# A minibinder against an HNH endonuclease, swap by swap

The binder covered a largely basic surface of an HNH endonuclease, where lysines and arginines from helices, strands and loops surrounded a tryptophan and stretches of accessible backbone.

Target sequence: MTFEQSFKKAFKDTRKTGVTAKMQVWECCRGCINKEKLGMNSDSDPYVYTYAGQGSRLRFDGDSVVYADGRSPVPHIYVYHGNGGGEKFAEVAKSLGLDVEWDGSQWSAIVVKVPNERMSNLR

Starting minibinder, 64 residues: GKKEKIRKILSKNLSPSELVVFEEVFKNYVDEYGEDDPQLDVENTAEDIRKAFVHELIFRKLNQ

Predicted starting complex, target first:
Amino acid sequence: MTFEQSFKKAFKDTRKTGVTAKMQVWECCRGCINKEKLGMNSDSDPYVYTYAGQGSRLRFDGDSVVYADGRSPVPHIYVYHGNGGGEKFAEVAKSLGLDVEWDGSQWSAIVVKVPNERMSNLR
Amino acid sequence: GKKEKIRKILSKNLSPSELVVFEEVFKNYVDEYGEDDPQLDVENTAEDIRKAFVHELIFRKLNQ
């Protein structure tokens, strides 16, 4: 599987565990993202998401990722989480072979490293 | 299903070149969902895809 396939499958498989999991959530700022925007049934539901606002929208191309606005390379992706969703996502992502960096803190984003750190294919 | 509903709402009246761009953006948002995934919210997802599509068109025009 390419990085794109693995990363998208990590969200799909995390969702199957009962976690609210949504990619590329778009608001004017991350602080405006609420339970309604994520589609949560309760404020206590576990959740994970990636943010697409403020120029952070991702464009996947197999094993590489760029910020879609400007096509600059993305060396790692931040996954925001709460209510135990981060633990589930980290477990699932690691089982799929993704390179996950996280200190286990609810206050820290999970970092998923893109396997190719050179510039993504902009052409 | 839900994905096709989103596609129909957003792709109406697009030119052929705009449709190519739309399909790339659309796939990026929805290909990890099943067609009737209970977490796929048609309205919220369509809104996010519309924003992404407009930004992608703007980017391509600025880099012609």
């Amino acid at each position: 599987m390419t990085f794109e396939q693995s990363f998208k499958k990590a969200f799909k498989d995390t969702r199957k565990t009962g976690v609210t999991a949504k990619m590329q959530v778009w608001e004017c700022c991350r602080g405006c993202i609420n339970k309604e925007k994520l589609g949560m049934n309760s404020d206590s539901d576990p959740y994970v998401y990636t943010y697409a606002g403020q120029g952070s929208r991702l464009r996947f191309d197999g094993d590489s990722v760029v910020y879609a606005d400007g096509r600059s390379p993305v060396p790692h992706i931040y996954v925001y989480h709460g209510n135990g969703g981060g633990e589930k996502f980290a477990e699932v992502a690691k089982s799929l072979g993704l390179d996950v960096e996280w200190d286990g803190s609810q206050w820290s984003a999970i970092v998923v490293k893109v396997p190719n750190e050179r510039m993504s294919n902009l052409r | 299903g839900k994905k096709e509903k989103i596609r129909k709402i957003l792709s109406k009246n697009l030119s052929p070149s705009e449709l190519v761009v739309f399909e790339e953006v659309f796939k990026n948002y929805v290909d990890e969902y099943g067609e009737d995934d209970p977490q796929l919210d048609v309205e919220n997802t369509a809104e996010d895809i519309r924003k992404a599509f407009v930004h992608e068109l703007i980017f391509r025009k600025l880099n012609q």

Every structure and binding effect described here was predicted by computation, and none was measured. Each mutant was built on, and compared with, the best design so far, called the reference. Residues belong to the binder unless identified as the target's.

## 1. D48V+F59N

Let's talk about D48V+F59N, both in helix 3. Asp48 had a salt bridge to target Lys37 and lay against target Trp26, hydrogen-bonding to its backbone. Phe59 rested on target Gly70 and Arg71. The pair was predicted to hurt binding badly. No reliable pose emerged. Valine cannot replace aspartate's polar bonds, a plausible cost, though neither swap was isolated.

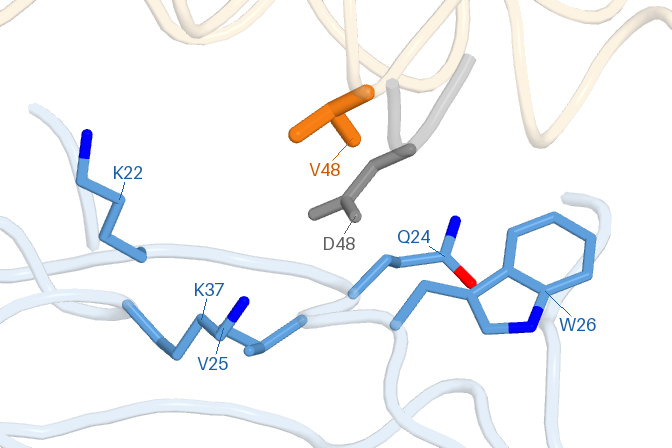
D48V near target Trp26 and Lys37, with the old side chain gray, the new one orange and target residues blue. Dashes in these pictures mark polar contacts in a single prediction; only those that persist from model to model count as bonds in the text.

## 2. F59Q

Entry for F59Q, which removed the ring lying on target Gly70 and Arg71. Predicted verdict: an equivalent binder, so the reference stayed. Gln59 leaned on target Asp69 and hydrogen-bonded to the backbone of target Gly70, while Ala52 left target Arg57. Polar contact with this loop apparently could stand in for aromatic packing.

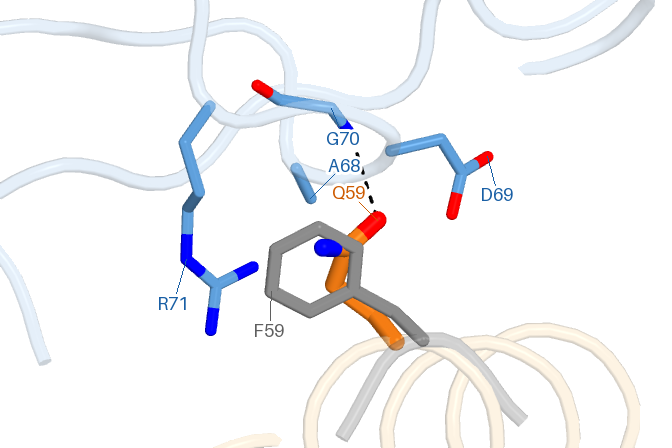
F59Q beside target Asp69, Gly70 and Arg71.

## 3. D31E+F59R

Re: D31E+F59R. Asp31, in helix 2, paired with target Lys8 close to target Glu4, and Phe59 covered target Gly70 and Arg71. The mutant was predicted to bind far more loosely. It could not be placed with confidence. Arginine may have been repelled by target Arg71, or the longer acid may have fitted poorly.

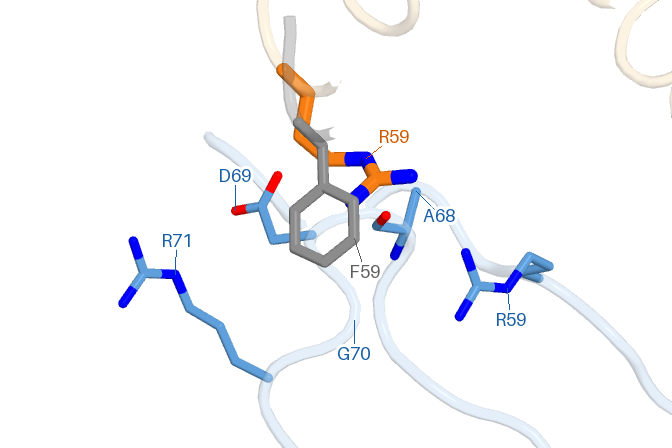
F59R near target Arg59, Asp69, Gly70 and Arg71.

## 4. K51F+R60Y

Let's talk about K51F+R60Y, in helix 3. Lys51 lay on target Trp26 near target Lys37, and Arg60 also faced like charges, target Arg59 and Arg71. The swaps hurt predicted binding. Phe51 still met the tryptophan, but Ala52 and His55 came off it, and Tyr60 only grazed the arginines. Lost packing may have outweighed both the reduced repulsion and a new salt bridge from Asp48 to target Lys22.

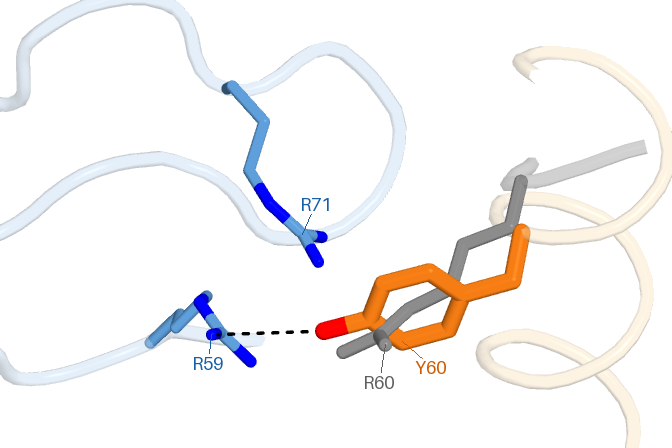
R60Y beside target Arg59 and Arg71.

## 5. K27R+E32S

Entry for K27R+E32S. Lys27, in helix 2, brushed target Lys8. Glu32, in the following loop, touched target Lys8 and Met23 and formed a salt bridge with target Arg15. Predicted verdict: an improved binder, and the new reference.

Arg27 remained peripheral. Ser32 kept the lysine contact and hydrogen-bonded to target Arg15 through both side chain and backbone, while Tyr29 gained a bond to the backbone of target Gln24. A smaller residue may have let the loop settle closer, although the swaps were never separated.

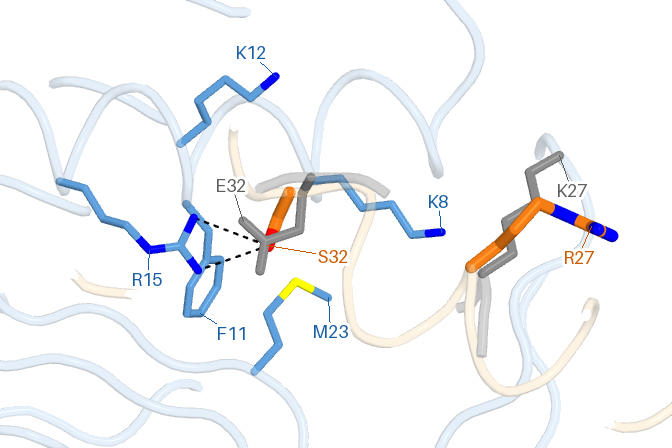
E32S and K27R with target Lys8, Lys12, Arg15 and Met23.

## 6. K8D

Re: K8D, a charge reversal in helix 1, where the binder's own Lys8 had no lasting target contact. The mutant was predicted to bind much like the reference and was not kept. Asp8 found no partner either, which probably explains the indifference.

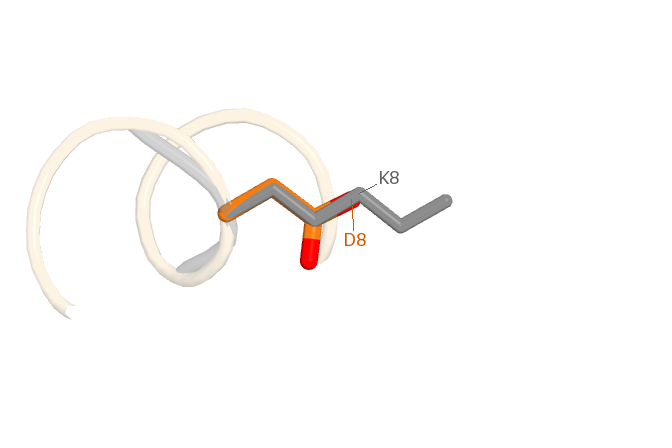
K8D, with no target residue near enough to draw.

## 7. N44M

Let's talk about N44M. Asn44, in helix 3, hydrogen-bonded to the backbone of target Glu36. The swap left predicted binding about the same, and the reference stood. Met44 lay against target Glu36 and Lys37. Asp48 gained a salt bridge to target Lys22 but lost its packing on target Trp26, and Tyr29 lost its hydrogen bond. Gains and losses seemingly cancelled.

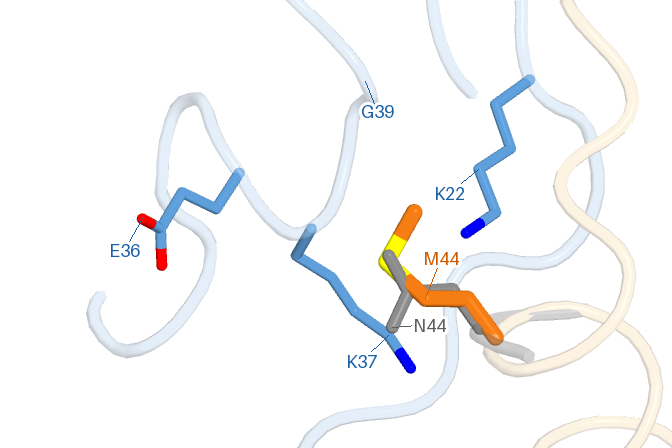
N44M near target Lys22, Glu36 and Lys37.

## 8. D48N+F59M

Entry for D48N+F59M. Asp48 engaged target Trp26 and Lys37, and Phe59 sat on target Gly70 and Arg71. Predicted verdict: a severely impaired binder. Asn48 scarcely reached the tryptophan, and Met59 touched target Asp69 instead. Asparagine keeps aspartate's size without its charge, and position 59 had tolerated glutamine, so the lost charge was the likelier cause, though unproven.

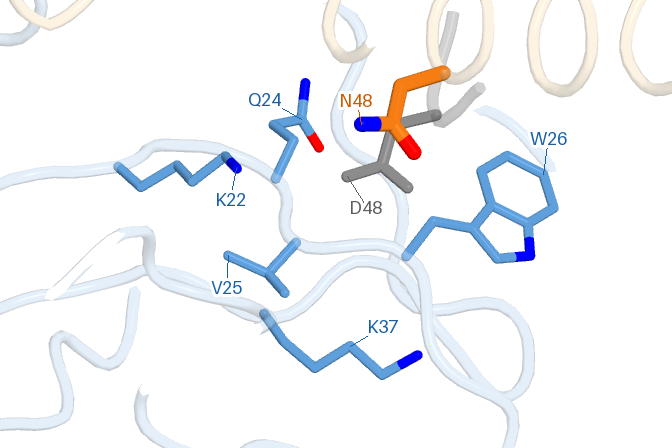
D48N among target Lys22, Trp26 and Lys37.

## 9. Y29H

Re: Y29H, in helix 2. Tyr29 rested on target Gln24 and hydrogen-bonded to its backbone. Modelled binding roughly matched the reference, which was retained. His29 kept the packing without the bond, and Asp48 picked up target Lys22. The tyrosine's hydrogen bond appeared dispensable with another ring in place.

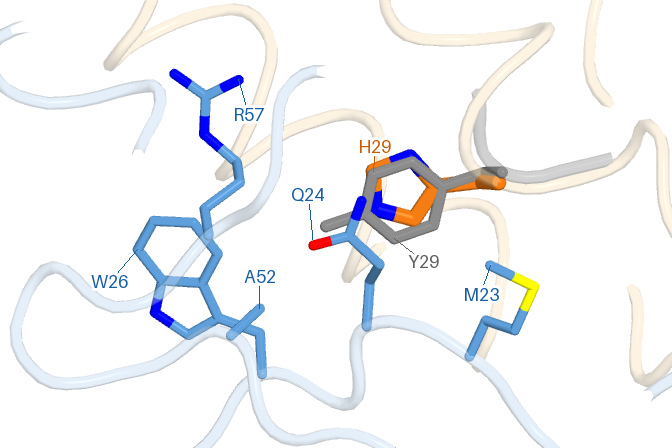
Y29H near target Met23, Gln24 and Arg57.

## 10. Y29D+Y33W

Let's talk about Y29D+Y33W. Tyr29 held target Gln24, while the loop residue Tyr33 lay along target Arg15 and hydrogen-bonded to it. Together the swaps greatly hurt predicted binding. Asp29 turned to a salt bridge with target Arg57, and Trp33 merely skimmed target Lys12 and Arg15. New polar contacts, including some from Asn28 and Asp37, apparently could not replace the packing of the two tyrosines.

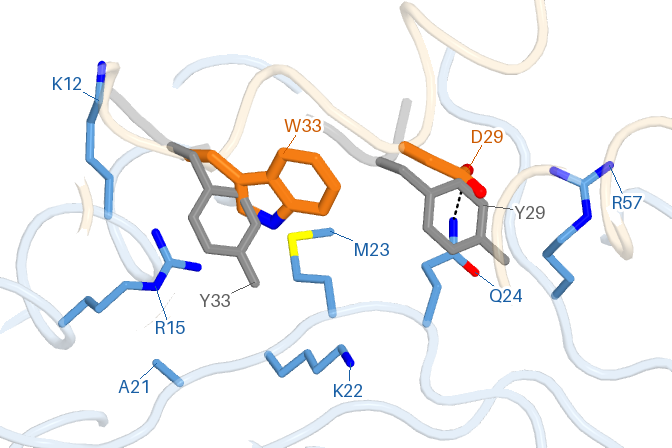
Y29D and Y33W with target Lys12, Arg15, Gln24 and Arg57.

## 11. N28R+A52F

Entry for N28R+A52F. Asn28, in helix 2, sat loosely among target Lys8, Gln24 and Leu58 to Phe60. Ala52, in helix 3, touched target Arg57. Predicted verdict: a much poorer binder. No dependable complex was obtained. Arginine between basic target residues could have been repelled, and phenylalanine could have crowded the space that alanine filled.

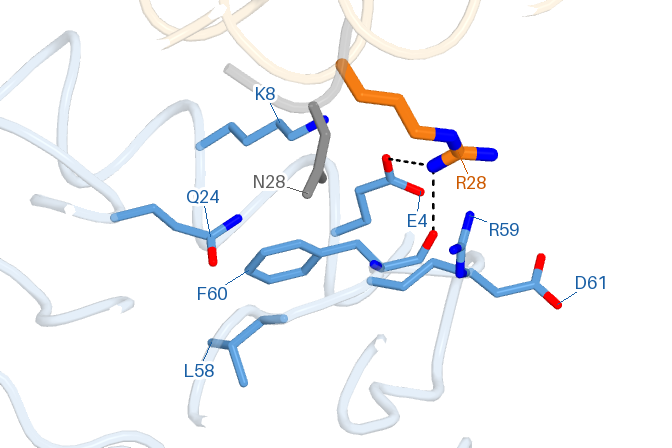
N28R near target Glu4, Lys8, Leu58 and Arg59.

## 12. N13G+T45I

Re: N13G+T45I. Asn13 lay in a loop without persistent target contact, and Thr45, in helix 3, just reached target Lys22. The mutant was predicted to bind more tightly and became the reference.

Neither new residue steadily touched the target, so their own contacts did not explain the gain. Nearby, Glu47 formed a salt bridge with target Lys37, and both Asp48 and the Asn44 backbone engaged target Lys22. One or both swaps may have subtly changed how helix 3 was seated.

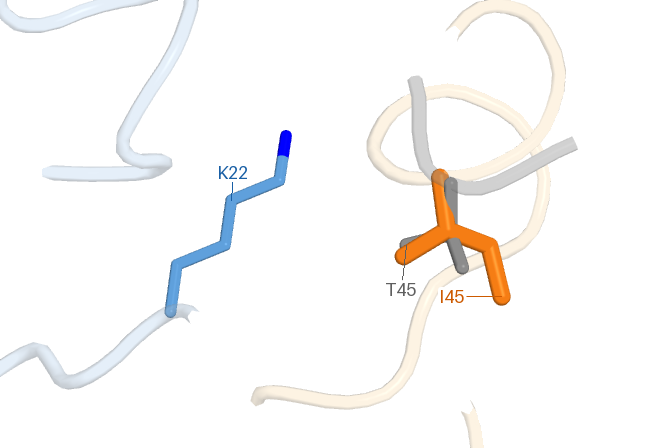
T45I beside target Lys22.

## 13. D48M+K51R

Let's talk about D48M+K51R. Asp48 now bridged target Lys22 and Lys37 and bonded to the backbone of target Trp26, the residue Lys51 rested on. The pair hurt predicted binding. Met48 packed against target Lys22 and Val25, and Arg51 took over the backbone bond. Arg27 lost a salt bridge to target Glu4. The new packing probably failed to repay the missing charge pairs.

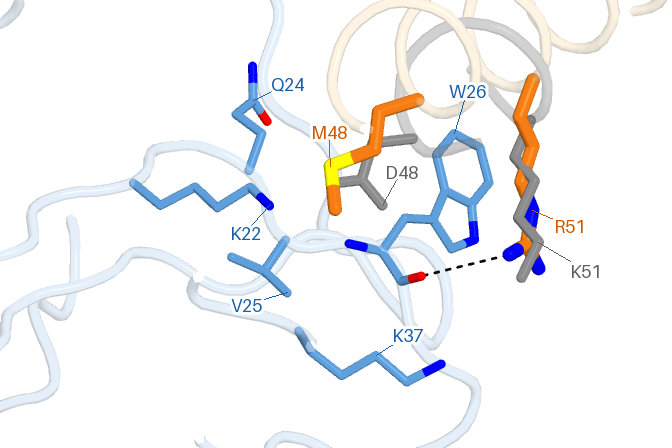
D48M and K51R with target Lys22, Val25, Trp26 and Lys37.

## 14. Y33S+A52Y

Entry for Y33S+A52Y. Tyr33 lay against target Arg15, and Ala52 against target Arg57. Predicted verdict: a heavily impaired binder. The pose was too uncertain to read contacts from. As in mutant 11, a large ring at position 52 may not have fitted, though losing the ring at 33 could also have mattered.

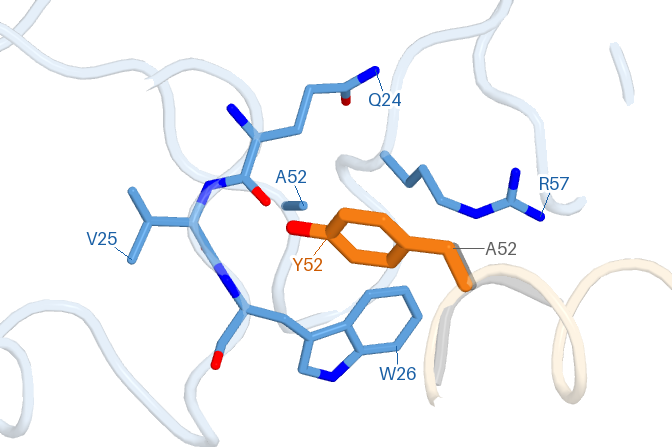
A52Y laid onto the earlier design's pose, near target Gln24, Trp26 and Arg57.

## 15. N28D

Re: N28D. In this reference, Asn28 hydrogen-bonded to the backbone of target Leu58. The mutant was predicted to bind more tightly and was carried forward.

Asp28 traded that bond for salt bridges to target Lys8 and Arg59, despite the nearby target Glu4. Glu56 regained its pairing with target Arg59, and Arg27 gave up target Glu4 while its backbone bonded to target Lys8. This lone swap added charge with little change in size, suggesting that the site favored an acid, consistent with the setback in mutant 11.

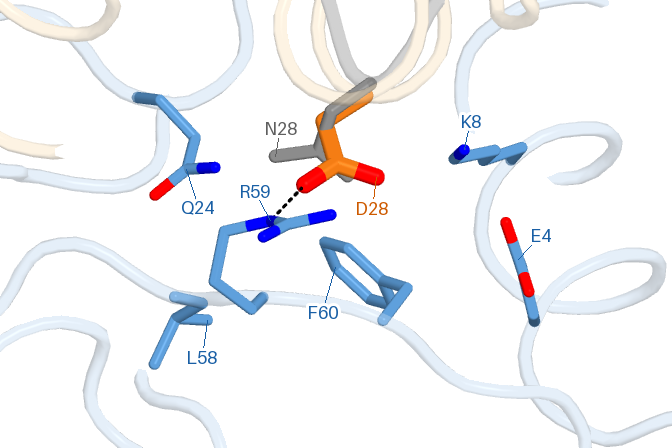
N28D among target Glu4, Lys8, Leu58 and Arg59.

## 16. D37W

Let's talk about D37W. The loop residue Asp37 made only glancing contact with target Arg15 in the reference. The swap was predicted to hurt binding severely. Trp37 found no stable partner, and the binder shifted: Asp28 lost target Lys8 and paired with target Arg57. The aspartate may have shaped the loop or offered longer-range attraction to this basic surface.

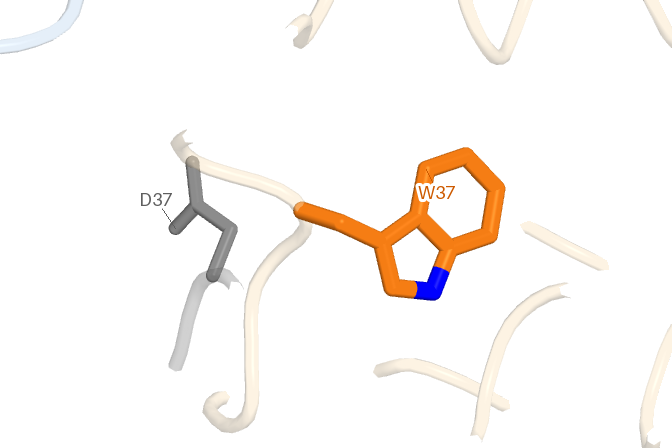
D37W with the old binder laid onto the new pose and no target residue near enough to draw.

## 17. D37S+F59N

Entry for D37S+F59N. Asp37 grazed target Arg15, and Phe59 covered target Gly70 and Arg71. Predicted verdict: a far weaker binder. Ser37 still grazed its arginine, Asn59 and His55 hydrogen-bonded to target Asp69, and Lys51 came near the like-charged target Lys37. These contacts hardly explained so large a drop. A need for aspartate at 37 would fit mutant 16, but F59N could have contributed.

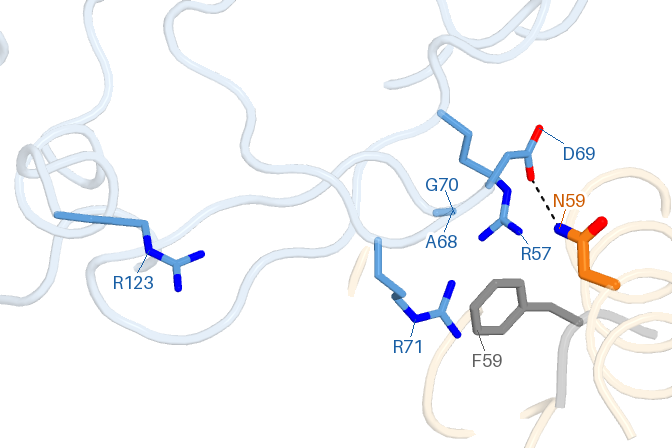
F59N beside target Asp69, Gly70 and Arg71.

## 18. D48M+Q64Y

Re: D48M+Q64Y. Asp48 held target Lys22, Trp26 and Lys37, while the terminal Gln64 had no regular partner. The mutant was predicted to bind more loosely. Met48 kept only packing on target Lys22, and Gln39 and Asn44 lost hydrogen bonds. Tyr64 lay on target Arg123 and bonded to its backbone, presumably too little to offset the disrupted polar network.

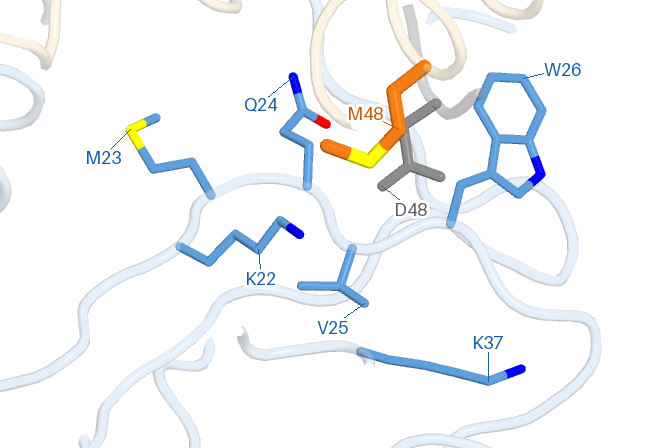
D48M among target Lys22, Trp26 and Lys37.

## The final design

The best design was mutant 15, carrying N13G+K27R+N28D+E32S+T45I. It was predicted to bind far better than the start, with a confidently modelled interface.

Final sequence: GKKEKIRKILSKGLSPSELVVFEEVFRDYVDSYGEDDPQLDVENIAEDIRKAFVHELIFRKLNQ

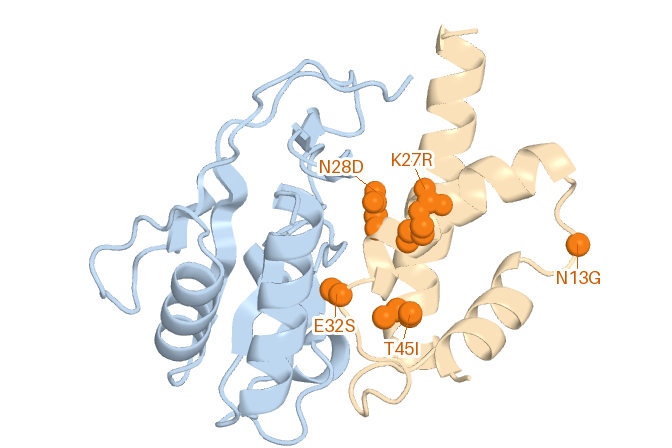
The whole final complex, with the target pale blue, the binder pale orange and side chains that differ from the start as orange spheres.

## What this target wants from a binder

The predictions favored short acids placed between the target's basic side chains. Asp28, between target Lys8 and Arg59, was the clearest case. Asp48 joined target Lys22 and Lys37 and the backbone of target Trp26; every mutant replacing it fared worse, though each carried a second swap. Glu24, Asp31, Glu47 and Glu56 supplied further salt bridges.

Around target Arg15, the favored loop had a small hydrogen-bonding serine at 32, tyrosine at 33 and glutamine at 39, with aspartate retained at 37 despite its slight contact. A ring at 29, tyrosine or histidine, suited target Gln24. Lys51 and His55 covered target Trp26, and little Ala52 fitted against target Arg57. Position 59 accepted phenylalanine or glutamine. Arg27 with Ser32, and Gly13 with Ile45, were supported only as pairs.

The predictions argued against tryptophan at 37 and, less directly, against a neutral residue at 48, arginine at 28, bulky rings at 52 and replacing Tyr33. New contacts did not reliably improve predicted binding when established salt bridges or packing were lost along the way.